# Fitting a minibinder to a helix-turn-helix protein

How does a small helical protein cover a surface that is part oily and part polar? On this target, a helix-turn-helix domain-containing protein, aromatic and aliphatic side chains lie among charges, hydroxyls and loop backbone. Burying hydrocarbon is generally favorable, while burying a polar group means giving up its hydrogen bonds to water.

Target sequence: MTAITNVGDFVVALPPRDIWLTDEQAATFLSYSLVHFKSHVICLGDFPAPRYIMANSKGRRWNLESISKWLRNRPETTKKVVGRPRKI

The 71-residue starting binder: MSERERREFYKRRFRRLIRRLRREIREKGIDPFFAEILRIREELINKYDFSEKQLKTLIEIAELILERVLQ

Folding the sequences together gives this model.
Amino acid sequence: MTAITNVGDFVVALPPRDIWLTDEQAATFLSYSLVHFKSHVICLGDFPAPRYIMANSKGRRWNLESISKWLRNRPETTKKVVGRPRKI
Amino acid sequence: MSERERREFYKRRFRRLIRRLRREIREKGIDPFFAEILRIREELINKYDFSEKQLKTLIEIAELILERVLQ
């Protein structure tokens, strides 16, 4: 009997009506460095699950609406990882 | 064009894209959630010093959203 529920089972066609971001696009959208996004943010228990169009991180895609809702629902007074602070 | 001038160019382009996108969302009666997201992003570029690369990536994302809205 072959198990069909594993990482490969998440390799599916993306719903065409949704907007799907790569890791780099998602990190930039959320104002995180790519390194921080990949090493920490996606491991958070409340962070939305990705979809895979290939069975590797290059095929990993993040639903724009899902990560936007996650960002909106975070405590707004906690630290944000953004671009460098403006010089005065 | 200096680096500061290039960044200001991309900031203006992003702001213009966001204004157009928010107008299209409002006029088409599309879920205002996207407008809220874009307002937050626009607020961040006004408060923080984003690099040219980061600004170009934000523009790419805004263009993806606009393409979907216009379909």
């Amino acid at each position: 009997m072959t198990a069909i529920t594993n990482v490969g089972d998440f390799v599916v066609a993306l719903p065409p009506r949704d907007i799907w971001l790569t890791d780099e696009q998602a990190a930039t959208f959320l104002s995180y460095s790519l390194v921080h996004f990949k090493s920490h943010v996606i491991c958070l228990g409340d962070f939305p699950a990705p979809r895979y169009i290939m069975a590797n991180s290059k095929g990993r895609r993040w639903n724009l609406e899902s990560i936007s809702k996650w960002l909106r629902n975070r405590p707004e007074t906690t630290k944000k990882v953004v671009g460098r602070p403006r010089k005065i | 064009m200096s680096e500061r001038e290039r960044r200001e160019f991309y900031k203006r382009r992003f702001r213009r894209l966001i204004r157009r996108l928010r107008r299209e969302i409002r006029e088409k009666g599309i879920d205002p959630f996207f407008a809220e997201i874009l307002r937050i992003r626009e607020e961040l570029i006004n408060k923080y010093d984003f690099s040219e690369k980061q600004l170009k990536t934000l523009i790419e994302i805004a263009e993806l959203i606009l393409e979907r809205v216009l379909q």

All structures and outcomes here are computed rather than measured, reflecting how a prediction model rates each variant's interface. Each step mutates the parent sequence, meaning the best binder so far.

## The central contacts and flanking loops

Q: What does D49->L/I61->T do, changing the binder's loop after helix 2 and the middle of helix 3?

A: Predicted affinity falls sharply, and the parent sequence stays. Binder I61 lies against target L21, Q25 and F29, while binder D49 touches target R86 and makes a backbone hydrogen bond with target R84. The variant cannot be placed reliably. A small, polar threonine may suit the largely oily patch poorly, but either mutation could be responsible.

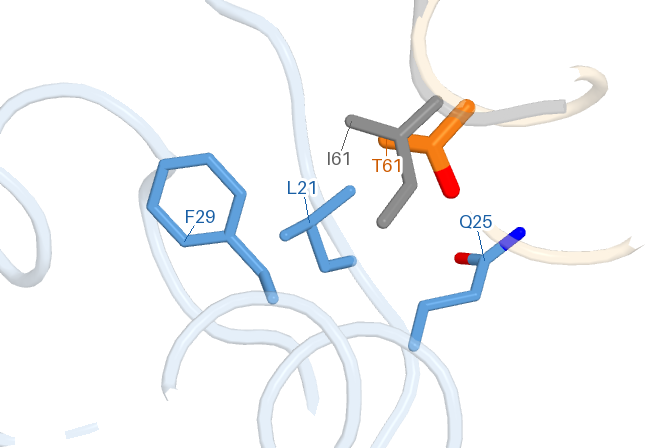
I61->T is overlaid on the earlier pose near target L21, Q25 and F29, with the old side chain gray, the new one orange and target residues blue. Dashes in these pictures mark polar contacts in a single prediction; only those that persist from model to model count as bonds in the text.

Q: How does N46->E/F50->L fare, in helix 2 and the following loop?

A: Predicted affinity is far lower, so both are dropped. Binder N46 has no stable partner, F50 rests on target G83, and the variant has no dependable pose. Losing a flat ring against glycine could matter, as could the added negative charge.

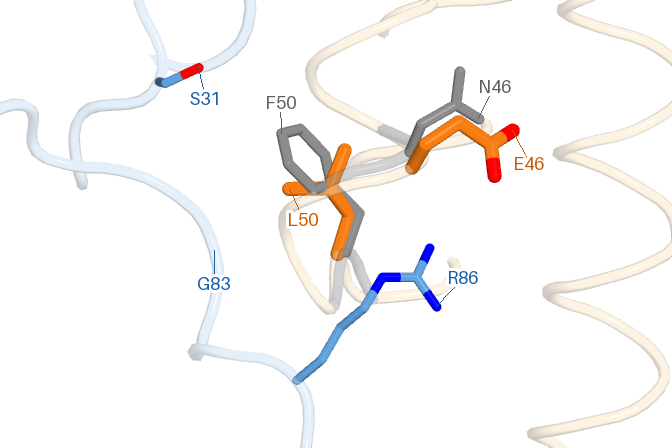
N46->E/F50->L is overlaid on the earlier pose near target S31, G83 and R86.

Q: What about I30->Y/L44->R, in the loop before helix 2 and in the helix itself?

A: Predicted affinity rises, and this becomes the parent sequence. Binder Y30 reaches target V12 and P15, where isoleucine has no lasting contact. Binder R44 grazes target S31, as leucine does, and also target V82 and G83. The pose shifts, bringing binder I61 onto target L64. The larger ring and a polar side chain near serine may both help.

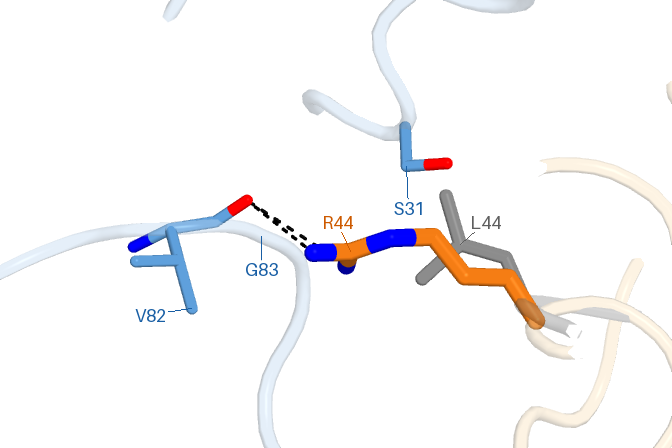
L44->R appears near target S31, V82 and G83, with the old binder overlaid on the new pose.

Q: What follows from L58->T/I65->L, both in helix 3?

A: Predicted affinity falls steeply, and neither is kept. Binder L58 covers target T28 and F29, and binder I65 meets target L64. The variant's placement is too uncertain to read. Threonine probably gives the phenyl ring less hydrophobic cover, although altered branching at position 65 may contribute.

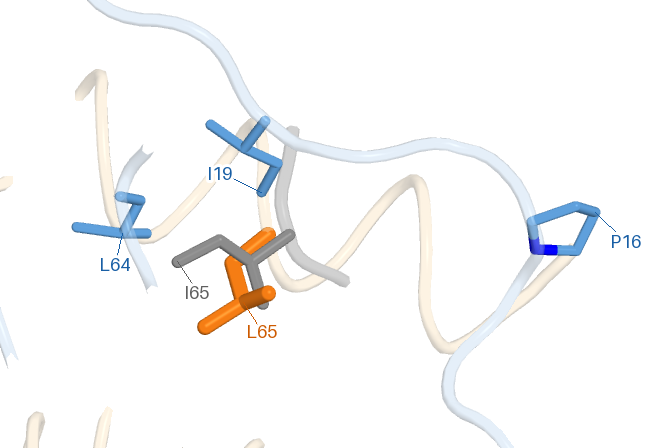
I65->L is shown with target P16, I19 and L64.

## Helix 2 and its neighbors

Q: What does R41->L do by itself in helix 2?

A: Predicted affinity is much higher, and L41 joins the parent sequence. Binder R41 lies against target F29 and hydrogen-bonds to its backbone and to target S31. Leucine keeps only the packing, and the pose shifts so that binder F33 meets target R17 and L64, and binder F34 meets target R17. The likely lesson is that hydrogen bonds need not repay the cost of burying a charge.

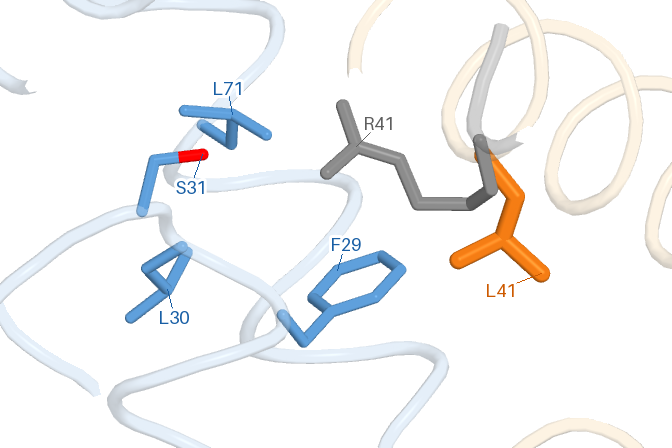
R41->L is shown with target F29, L30, S31 and L71.

Q: How does the same helix respond to F33->L/E43->Q?

A: A large fall in predicted affinity leaves the parent sequence in place. Binder F33 spans target R17, L64 and E65; leucine trades target L64 for P16 as the pose moves. Position 43 has no consistent contact in either form, so the missing ring is the likelier cause.

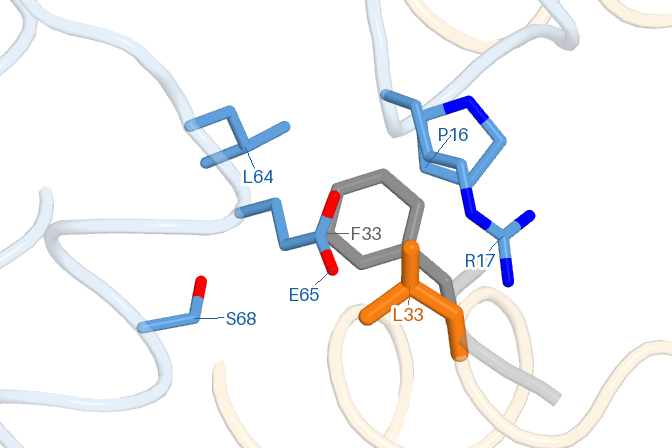
F33->L is shown with target P16, R17, L64, E65 and S68.

Q: And F34->D/L41->V, also in helix 2?

A: Predicted affinity is far lower, and the pair is discarded. Binder F34 lies along target P15, P16, R17 and I19, all of which aspartate gives up in a shifted pose. Binder V41 still reaches target F29. A short carboxylate seems a poor match for proline and isoleucine, but the smaller valine may share the blame.

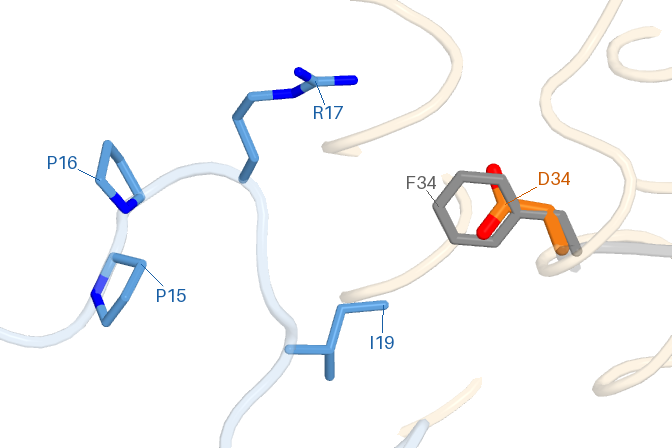
F34->D is shown with target P15, P16, R17 and I19.

Q: What happens when D31->E lengthens an acid in the loop before helix 2?

A: Predicted affinity is about the same, and D31 stays. Aspartate touches target L14 and forms a salt bridge with target R17; glutamate holds neither. The binder resettles, losing some packing but bringing its Y30 and F33 onto target P15, which may compensate.

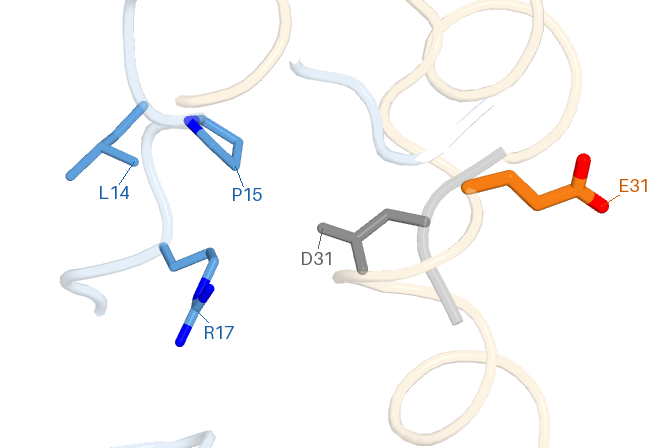
D31->E is shown with target L14, P15 and R17.

Q: What does R44->K, exchanging positive side chains in helix 2, change?

A: Predicted affinity holds roughly level, and R44 remains. Both residues hydrogen-bond to target S31. Lysine loses arginine's bond to the backbone of target F29 but leans on target F29 and L30, apparently an even trade.

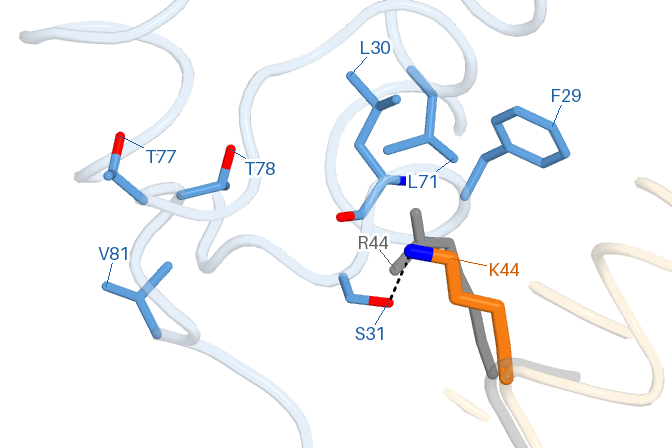
R44->K is shown with target residues including F29, L30 and S31.

Q: Where does L41->Y/Q54->N lead, with a mutation in each of helices 2 and 3?

A: Predicted affinity falls heavily, so neither carries forward. Binder position 41 still contacts target F29, and binder position 54 still contacts target T28. These contacts do not explain the loss, though tyrosine's bulk or hydroxyl might fit badly where leucine sits.

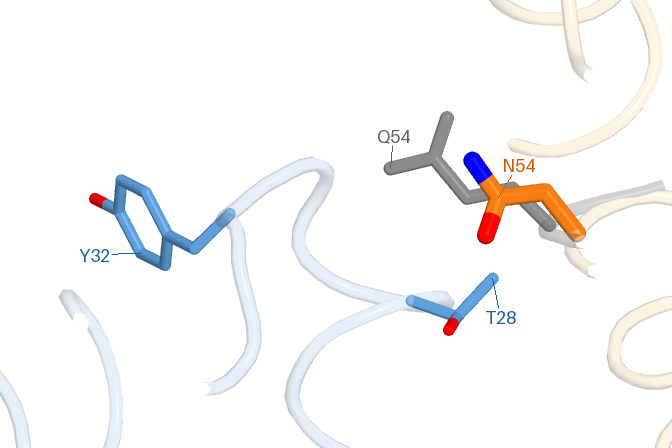
Q54->N is shown with target T28 and Y32.

## Helix 3 and the interface rim

Q: What comes of N46->Y/V69->W, placing aromatics late in helices 2 and 3?

A: Predicted affinity is lower, and the parent sequence stands. Binder V69 only brushes target P15, N46 has no regular partner, and neither new ring finds one. Binder Q54 also leaves target T28. The mutations seem to add bulk without adding interface.

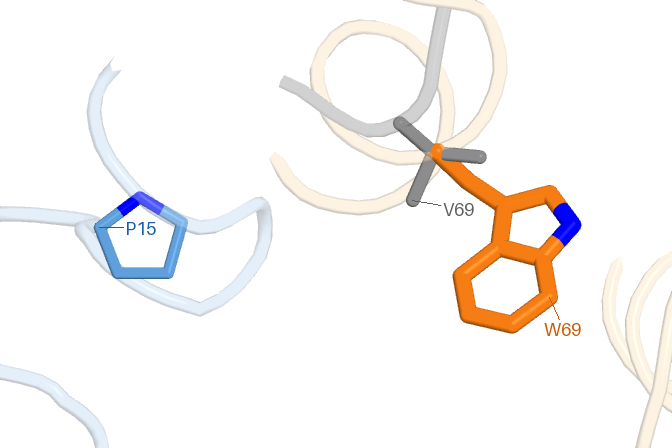
V69->W is shown with target P15.

Q: How about D31->Y/I61->K, removing a loop charge and adding one in helix 3?

A: Predicted affinity falls a long way, and both are set aside. Binder D31 pairs with target R17, and binder I61 sits on target Q25 and F29; the variant yields no trustworthy pose. Since D31->E loses that salt bridge at little cost, suspicion falls on burying lysine beside the phenyl ring.

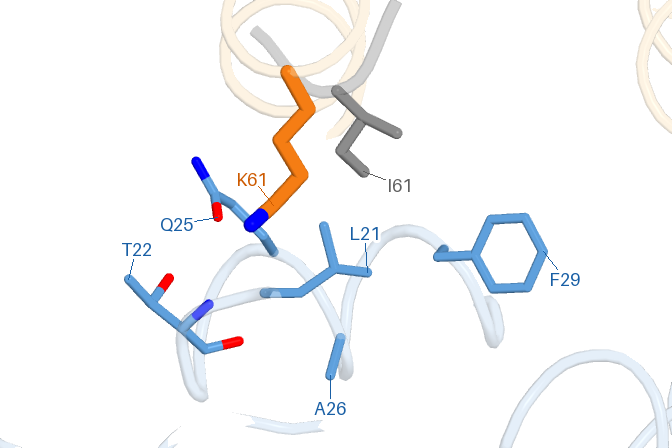
I61->K is overlaid on the earlier pose near target L21, T22, Q25, A26 and F29.

Q: What is the effect of L55->I/R68->Y, at opposite ends of helix 3?

A: Predicted affinity is higher, and both enter the parent sequence. Binder R68 touches target I19 and hydrogen-bonds to the backbone of target D18. Tyrosine instead lies across target R17, D18 and I19. Position 55 makes no sustained contact either way, so the gain plausibly comes from broader packing and less positive charge near target R17.

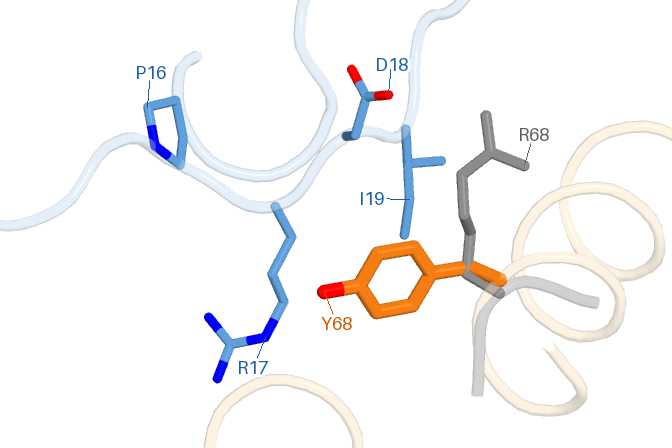
R68->Y is shown with target P16, R17, D18 and I19.

Q: What if E43->S/K47->Y removes two charges from helix 2?

A: Predicted affinity hardly moves, and the parent sequence is retained. Neither position steadily engages the target before or after, which probably explains the tolerance.

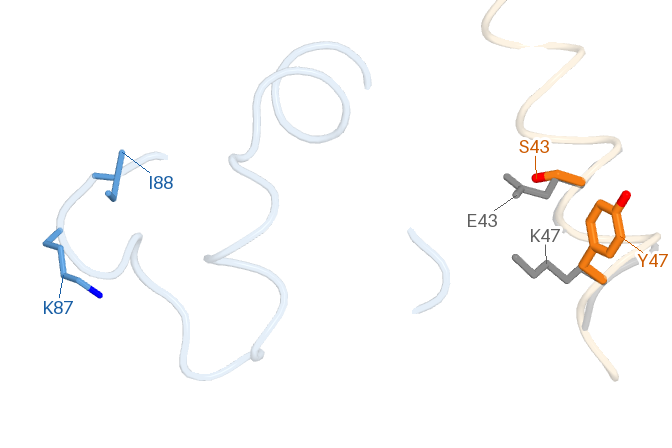
E43->S/K47->Y is shown with target K87 and I88.

Q: How does F33->N/Y68->N turn out, replacing rings with amides in helices 2 and 3?

A: Predicted affinity falls, so the rings stay. Binder N33 hydrogen-bonds to target E65 but loses the packing on target R17 and L64. Binder N68 still touches target R17 and I19 and bonds to the former's backbone, but leaves target D18. The new hydrogen bonds appear not to make up for the lost aromatic surface.

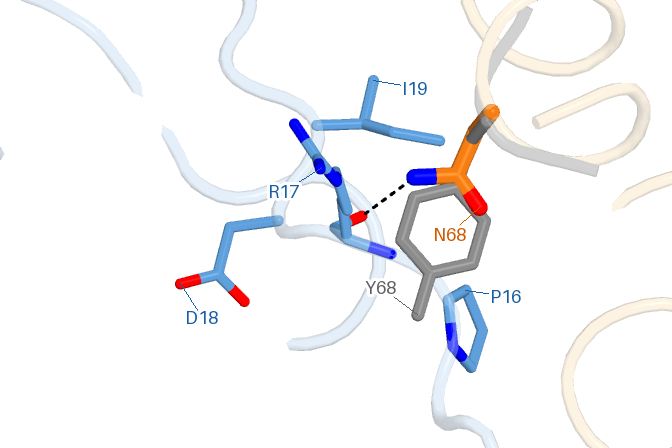
Y68->N appears near target P16, R17, D18 and I19, with the old binder overlaid on the new pose.

## From the target's tail to its helices

Q: What does K47->F do alone, late in helix 2?

A: Predicted affinity is essentially unchanged, and K47 stays. Lysine has no settled partner, and phenylalanine merely skims target R86. As with tyrosine here, the ring probably buries too little to count.

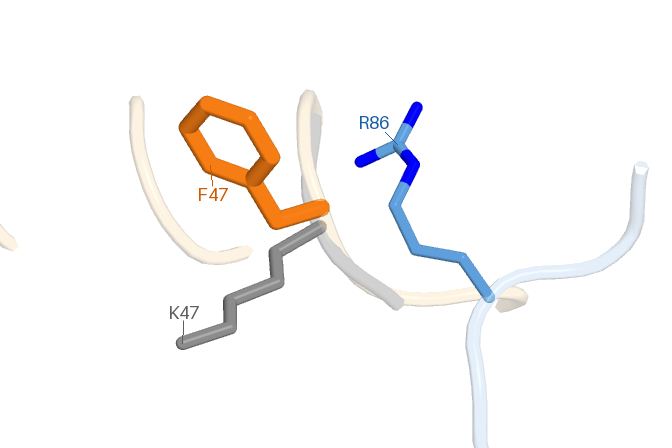
K47->F appears near target R86, with the old binder overlaid on the new pose.

Q: What about E60->Q/I61->A, side by side in helix 3?

A: Predicted affinity is much lower, and the pair is dropped. The hydrogen bond from binder E60 to target Q25 fades to a glancing contact. Alanine scarcely reaches target L21 and Q25, loses target F29, and the pose shifts. Every replacement of binder I61 accompanies a large loss, suggesting that its hydrophobic bulk matters, although none is tested alone.

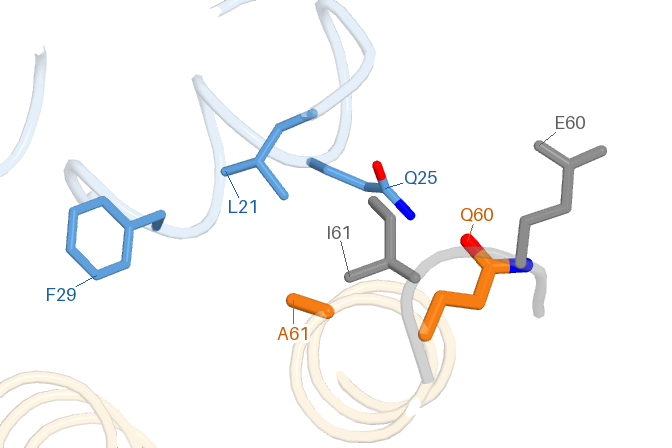
E60->Q/I61->A is shown with target L21, Q25 and F29.

Q: How does helix 2 take F34->M/I37->T?

A: Predicted affinity stays about level, and the parent sequence is kept. Binder F34 rests on target R17, and binder I37 on target F29 and L64. Their replacements touch these only lightly, with faint additional contacts to target I19 and S68. The contacts do not explain why looser packing costs so little.

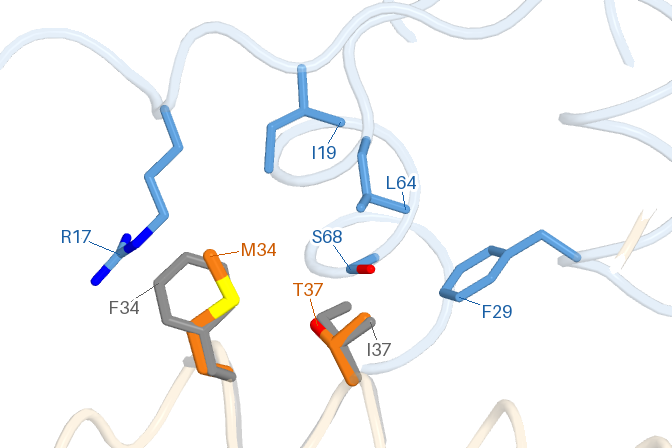
F34->M/I37->T appears near target R17, I19, F29, L64 and S68, with the old binder overlaid on the new pose.

## The whole interface

The best design carries I30->Y/R41->L/L44->R/L55->I/R68->Y. Its interface is modelled with confidence, and its predicted affinity is far higher than the starting binder's.

Its sequence: MSERERREFYKRRFRRLIRRLRREIREKGYDPFFAEILRILEERINKYDFSEKQIKTLIEIAELILEYVLQ

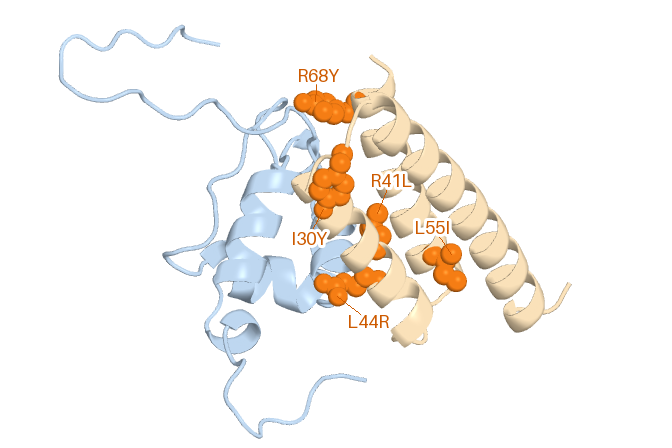
The final complex shows the target in pale blue and the binder in pale orange, with side chains that differ from the start as orange spheres.

What does this target want? The predictions favor aliphatic cover over target F29, supplied by binder I37, I40, L41 and I61, with binder L58 alongside on target T28. Leucine over arginine at binder position 41 is the one gain traced to a single mutation. Along the target loop from R17 to I19, the predictions favor aromatic rings at binder positions 33 and 68, though that evidence comes from paired mutations.

Polar side chains appear to belong at the rim, where binder R44 or K44 bonds to target S31, binder E60 to target Q25, and binder K53 to target E24. Binder positions 43 and 47 show room for change, and positions 34 and 37 accept methionine and threonine together.

The predictions argue against a charge at binder position 41, small or charged residues at 61, threonine at 58, aspartate at 34, and giving up the rings at 33 and 68 for hydrogen bonds.